Scientist: How does the starting minibinder sit on its target, the SpoIIAA-like protein from Rufibacter radiotolerans?

Target: MTMQLVLPQVYFKSPNLVIRFDQERQFGTAMWKGHLSSTDLREGVLLCNHVVDTYSLTRWLGDNRQMKAFSPEDEQWIIETQLPLIIASPLRRMATLVSQDQAQVAAVEHMIERAEGLHHLALQDFHYEDAALQWLLQDF

Starting binder: MTFLEEFIKQNGGDDEILDILRRLYANDDKEAFEELKAYLERNPGDNSEPISILRLYVREFRR

Predicted complex (target, then binder):
Amino acid sequence: MTMQLVLPQVYFKSPNLVIRFDQERQFGTAMWKGHLSSTDLREGVLLCNHVVDTYSLTRWLGDNRQMKAFSPEDEQWIIETQLPLIIASPLRRMATLVSQDQAQVAAVEHMIERAEGLHHLALQDFHYEDAALQWLLQDF
Amino acid sequence: MTFLEEFIKQNGGDDEILDILRRLYANDDKEAFEELKAYLERNPGDNSEPISILRLYVREFRR
Repeated sequence: MTMQLVLPQVYFKSPNLVIRFDQERQFGTAMWKGHLSSTDLREGVLLCNHVVDTYSLTRWLGDNRQMKAFSPEDEQWIIETQLPLIIASPLRRMATLVSQDQAQVAAVEHMIERAEGLHHLALQDFHYEDAALQWLLQDF
Repeated sequence: MTFLEEFIKQNGGDDEILDILRRLYANDDKEAFEELKAYLERNPGDNSEPISILRLYVREFRR
């Protein structure tokens, strides 16, 4: 049976994005679904950064398994805007559950490449939720 | 409604800010964006959820 993580607090819920967190474990998740407009994608990223900073989260799981690709323009915006925010944030580990959409996977891999060599932040892709949770929940 | 509009509504944004956001998204209204910036400047010590996310929004969205 796959390990299931259900965090107790809902930060944001919509048909295409659910953000949850656990302040005691300093752990947050975003579950993305389908195709998002450029506006909703960028605002969803903004919401994720905000919950991390507001609640001092150190662990993050991005569940992209049902997410479709976004545009090259949105990819560039994420790299230029989100990556510096993640680097400056309390996050220490960020796991991504990979999408079935290869263009979406490629965009995430570009972000991981740009983050290589950062001292306090580890980013890693996973195919299975239980492996991602095992890696995320290790002590610091 | 966009994700930001929905979040603000769910977290107690007042009627003024909700009206600014509605106009911003309905009309791509540059004046509404300037009103949003002015609203935030009038509330510099407000650290509530709706205000704090909007400060991040103004800083990171390029208009």

Colleague: All structures and binding effects here are computed, not measured. On the binder's first helix, F3 nestles among target F12, L17, L36, D40 and G44, while F7 meets Y11, F12 and L47. Binder T2, Y25 and the backbones of F3 and L4 hydrogen-bond to target E43. The binder's fourth helix lies along target L46 and H50, and binder F61 reaches R42, L46 and W77.

Scientist: What does F3Y/L4V/F7S do?

Colleague: It gives a large predicted loss. The mutant has no reliable placement, so its contacts are unknown. Serine would remove the ring covering target Y11, F12 and L47, but any of the mutations could contribute.

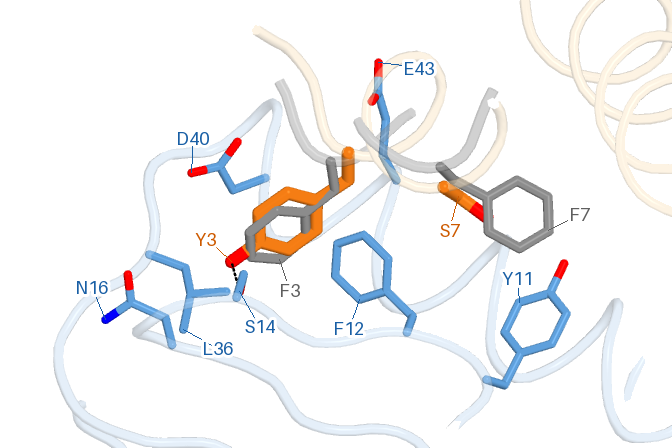
F3Y and F7S near target Y11, F12, L36 and D40, with old side chains gray, new ones orange and target residues blue. Dashes in these pictures mark polar contacts in a single prediction; only those that persist from model to model count as bonds in the text.

Scientist: And F7L alone?

Colleague: Again a large predicted loss, with no trustworthy pose. Leucine is hydrophobic too, so the patch at target Y11, F12 and L47 seems to need phenylalanine's broad, flat ring.

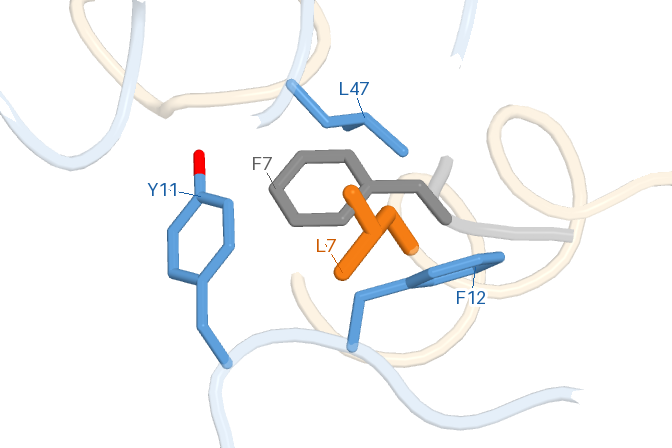
F7L laid onto the earlier design's pose, beside target Y11, F12 and L47.

Scientist: What about Q10R, on the first helix?

Colleague: That is a predicted gain, and it becomes the template, the best design so far. Glutamine only grazes target F12 and K13. Arginine hydrogen-bonds to K13's backbone, probably helped by its longer reach.

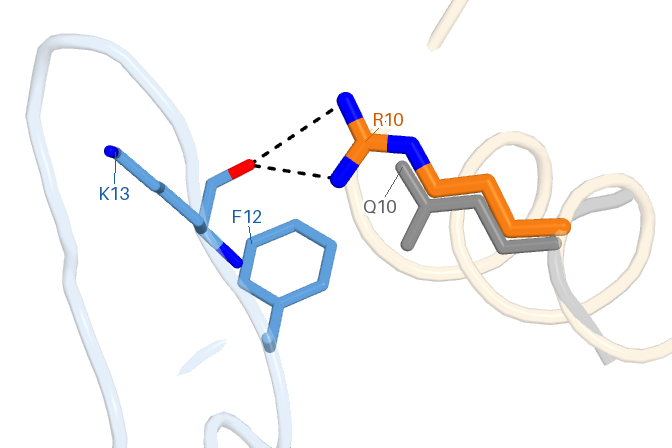
Q10R beside target F12 and K13.

Scientist: How does S52Y/F61L compare with that template?

Colleague: The predicted loss is large. Y52 rests against target H50 without serine's hydrogen bond, and the bonds from binder I53 to H50 and binder E49 to target Y55 vanish. L61 keeps phenylalanine's partners and adds E43. Tyrosine may crowd H50, though the two effects cannot be separated.

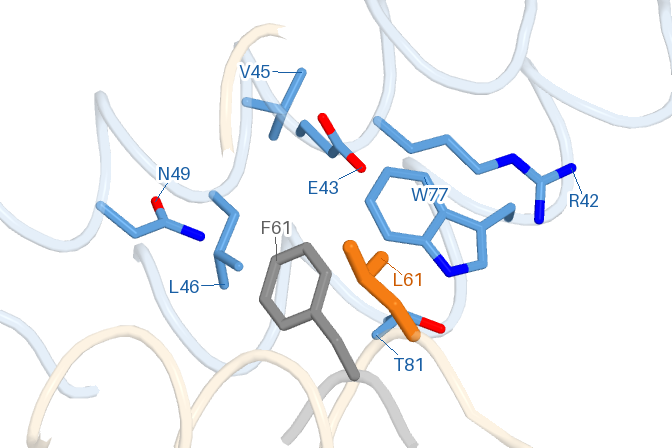
F61L among target R42, E43, L46 and W77.

Scientist: And T2S/R10Q/S52T?

Colleague: A predicted loss. S2 still bonds to target E43 but leaves T39, and Q10 holds K13's backbone this time. T52 and the I53 backbone lose their bonds to target H50, which new bonds from binder E49 to Y11 and H50 apparently do not offset.

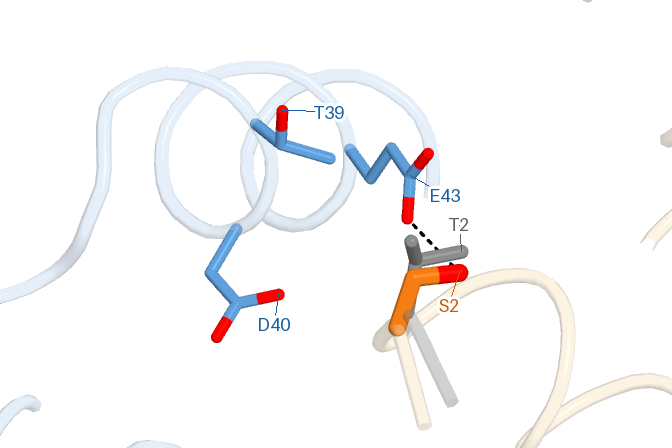
T2S near target T39, D40 and E43.

Scientist: What happens with just S52Q?

Colleague: The prediction is a loss. Glutamine only brushes target H50, the I53 backbone bond disappears again, and binder E49 switches from target Y55 to Y11. Small serine seems to let this helix sit close enough to bond with H50.

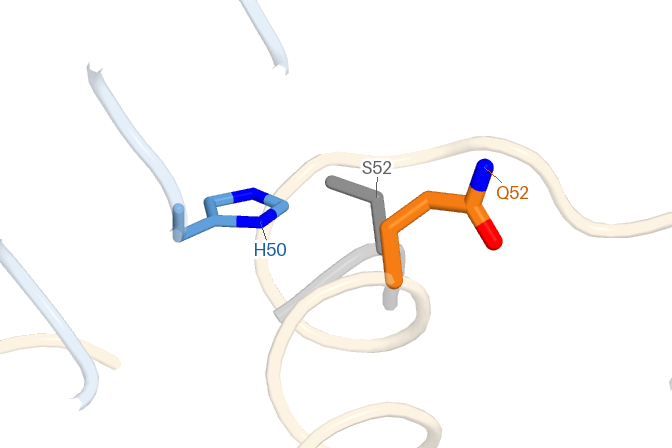
S52Q beside target H50.

Scientist: How about F3Y/I53Y?

Colleague: Together they bring a predicted loss, despite new hydrogen bonds from Y3 to target S14 and from Y53 to E43's backbone. Position 3 loses its backbone bond to D40, and binder T2 releases T39 and E43. The bulkier side chains may dislodge the binder's N-terminus.

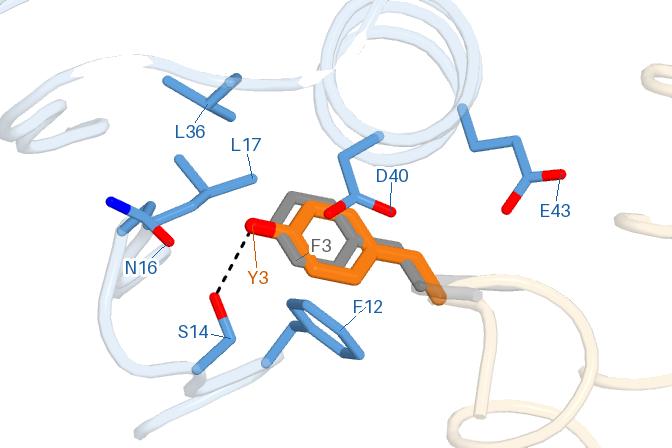
F3Y among target F12, S14, L17, L36 and D40.

Scientist: What comes of E6Q/E49L?

Colleague: A predicted gain, so both join R10 in the template. Q6 lies against target F12 as glutamate does. L49 gives up the bond to Y55 and only skims H50, T54 and Y55, while binder F7 now reaches H50. Shedding charges beside aromatic residues may help, but neither mutation earns the credit alone.

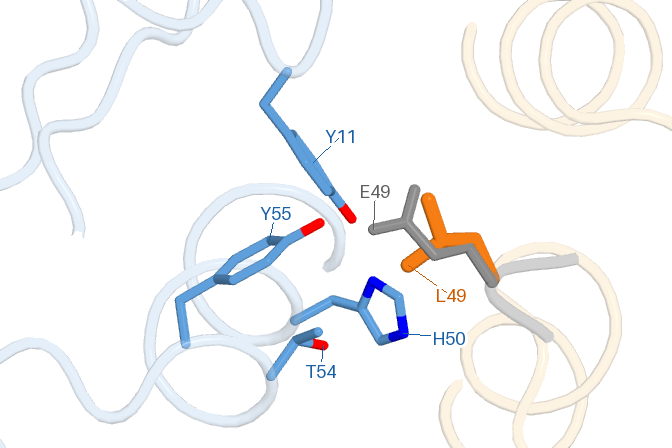
E49L near target Y11, H50, T54 and Y55.

Scientist: And R63Q, at the binder's tail?

Colleague: No real change is predicted, so the template stays. Neither side chain makes lasting contact with the target.

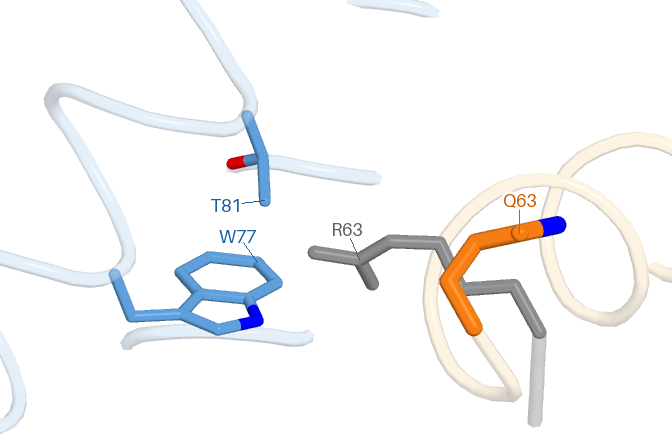
R63Q with target W77 and T81.

Scientist: What about R10F/E60F?

Colleague: The prediction is about level. F10 drops the bond to target K13, and F60 keeps T81 and L85 but leaves L46. A better hydrophobic match at 60 might offset the missing bond, although the contacts do not establish that.

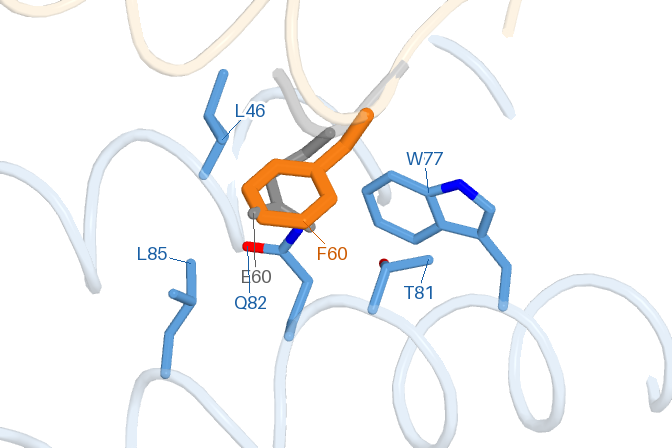
E60F near target L46, T81 and L85.

Scientist: And L49F/E60A?

Colleague: Neither gain nor loss is predicted. F49 meets target H50, T54 and Y55 more fully, while little A60 only grazes the area around T81 and L85. Binder I53 loses its H50 bond and F61 leaves L46, so the changes may cancel.

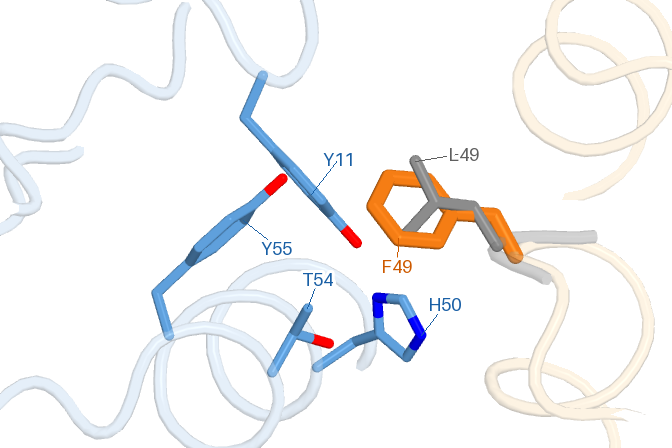
L49F beside target H50, T54 and Y55.

Scientist: How does T2S/Q6H/L56I fare?

Colleague: Predicted binding is essentially unchanged. H6 keeps target F12, I56 keeps L46 and H50, and S2 keeps E43 but not T39. Binder Y25 leans onto E43, while the bonds from F3 to target D40 and R10 to K13 lapse at little apparent net cost.

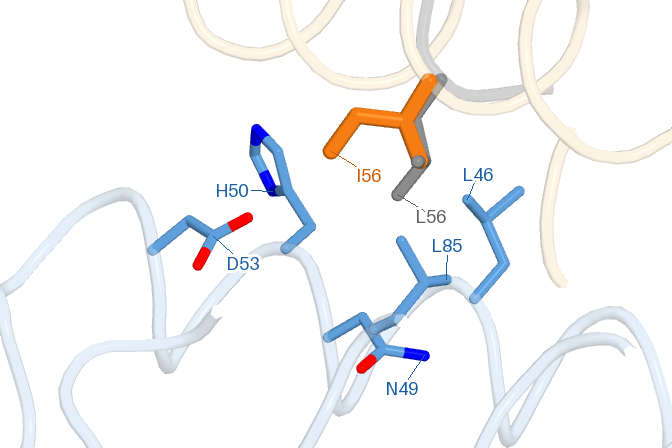
L56I near target L46, N49 and H50.

Scientist: What does L18M/I53V/E60L do?

Colleague: It yields a predicted gain, and all three enter the template. Position 18, on the second helix, stays clear of the target. V53 trades target L47 for L46 and retains the backbone bond to H50. L60 touches only L85, where glutamate also meets L46 and T81. Leucine plausibly suits that hydrophobic neighbor better than a charge does, but no mutation is isolated.

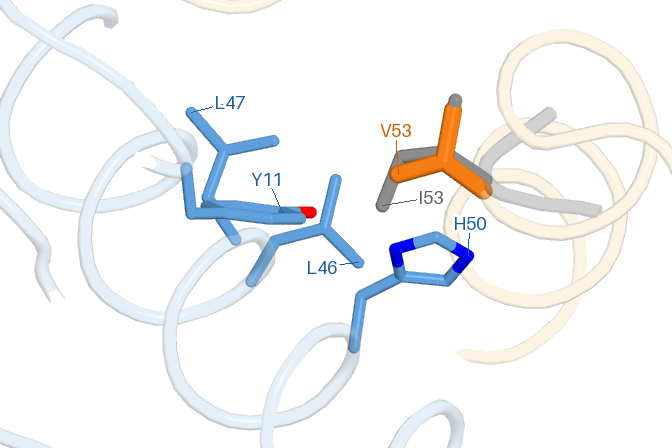
I53V among target L46, L47 and H50.

Scientist: And F3I/F7L?

Colleague: That mutant shows a large predicted loss. I3 keeps its backbone bonds but loses target S14, L17, L36 and G44, while L7 loses Y11 and H50. Binder R10 and S52 also shed their hydrogen bonds. The smaller side chains appear to underfill the site.

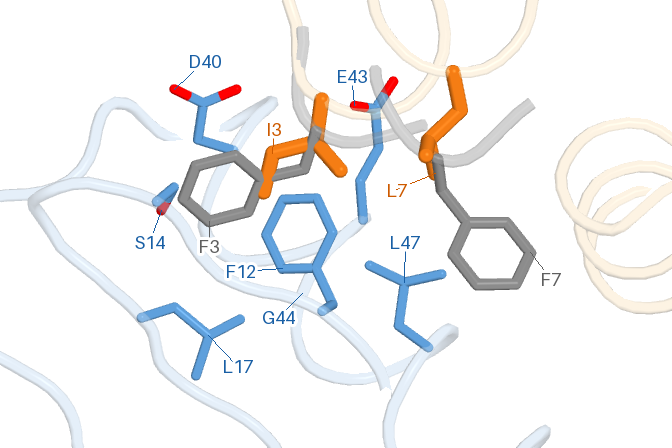
F3I and F7L near target F12, L17, D40 and L47.

Scientist: What about L4E/F7L/F61R?

Colleague: A large loss is predicted, and the binder shifts. L7 and R61 have no stable partners, E4 scarcely meets target E43, and binder T2 lets go. Like charges may repel, E4 against target E43 and R61 against R42, though F7L is costly even alone.

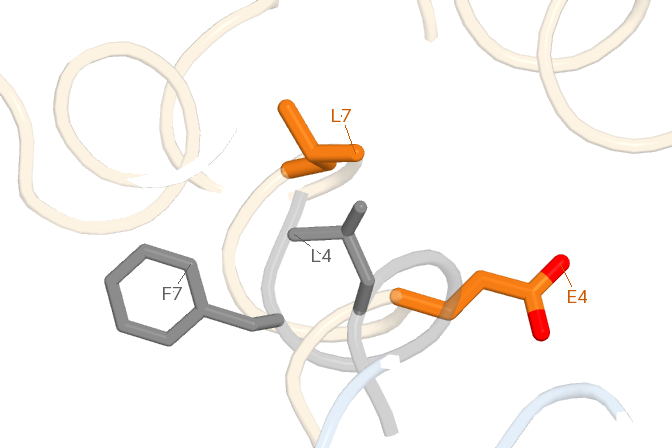
F7L and L4E, with the old binder laid onto the new pose and no target residue close enough to draw.

Scientist: How does F3Y/L56F/Y57H come out?

Colleague: As a large predicted loss, with no dependable pose. It alters the ring beside target F12 and two side chains covering L46. Crowding or added polarity could be responsible, but there are no new contacts to judge by.

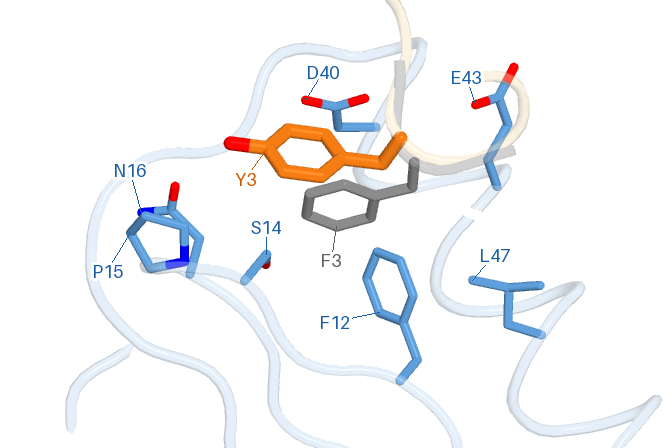
F3Y laid onto the earlier design's pose, near target F12, S14 and D40.

Scientist: And L4I/Y57F?

Colleague: It is a predicted loss. I4 keeps target E43 and F57 keeps L46. Elsewhere binder F3 loses its D40 bond, F7 leaves H50, and V53 moves from L46 to L47 as L60 picks up L46. These small rearrangements do not clearly explain the result.

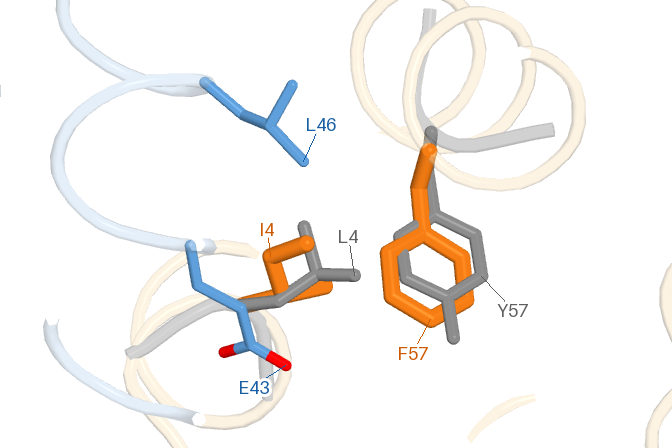
L4I and Y57F beside target E43 and L46.

Scientist: What about L49H/L56V?

Colleague: Here the predicted loss is large. H49 meets target N49 instead of H50. V56 exchanges L46, N49 and H50 for E43 and L47, and binder V53 leaves L46. The fourth helix seems to slip when these leucines give way to a more polar residue and a shorter one.

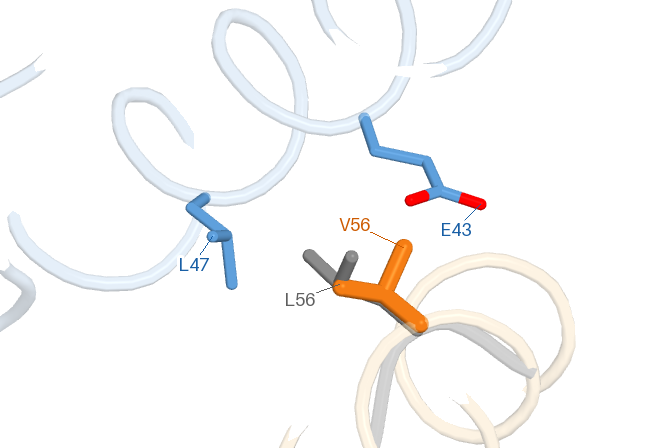
L56V near target E43 and L47, with the old binder laid onto the new pose.

Scientist: Which design is best overall?

Colleague: The template carrying E6Q/Q10R/L18M/E49L/I53V/E60L, a large predicted gain over the start, with a confidently modelled interface.

Its sequence: MTFLEQFIKRNGGDDEIMDILRRLYANDDKEAFEELKAYLERNPGDNSLPISVLRLYVRLFRR

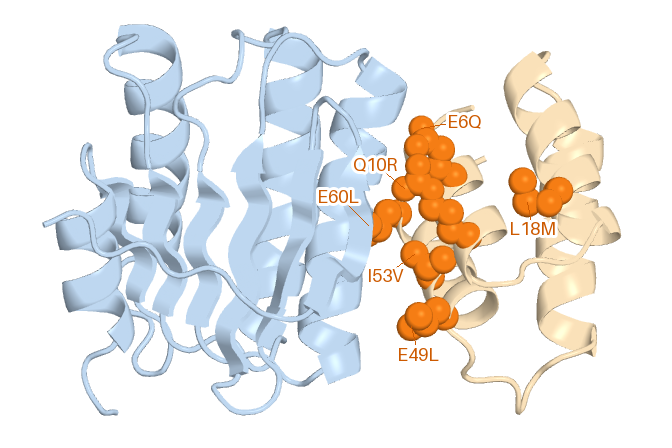
The final complex, with the target pale blue, the binder pale orange and side chains that differ from the start as orange spheres.

Scientist: So what does this target want from a binder?

Colleague: The predictions favor phenylalanine at binder positions 3 and 7, filling the surface around target F12, L17 and L47, with T2, L4 and Y25 holding target E43. The case for F7 is firmest, since F3 only changes in combinations. Arginine at 10 helps, probably through target K13's backbone, though it is not indispensable.

Along the fourth helix, they favor small, hydrogen-bonding S52 against target H50, hydrophobic L49, V53, L56 and L60 across H50, L46 and L85, and aromatic Y57 and F61 over L46. Positions 6, 60 and 63 look tolerant. They argue against shrinking the ring at 7 or enlarging 52 and, less directly, against replacing F3, shortening L56 or placing like charges beside target E43 and R42.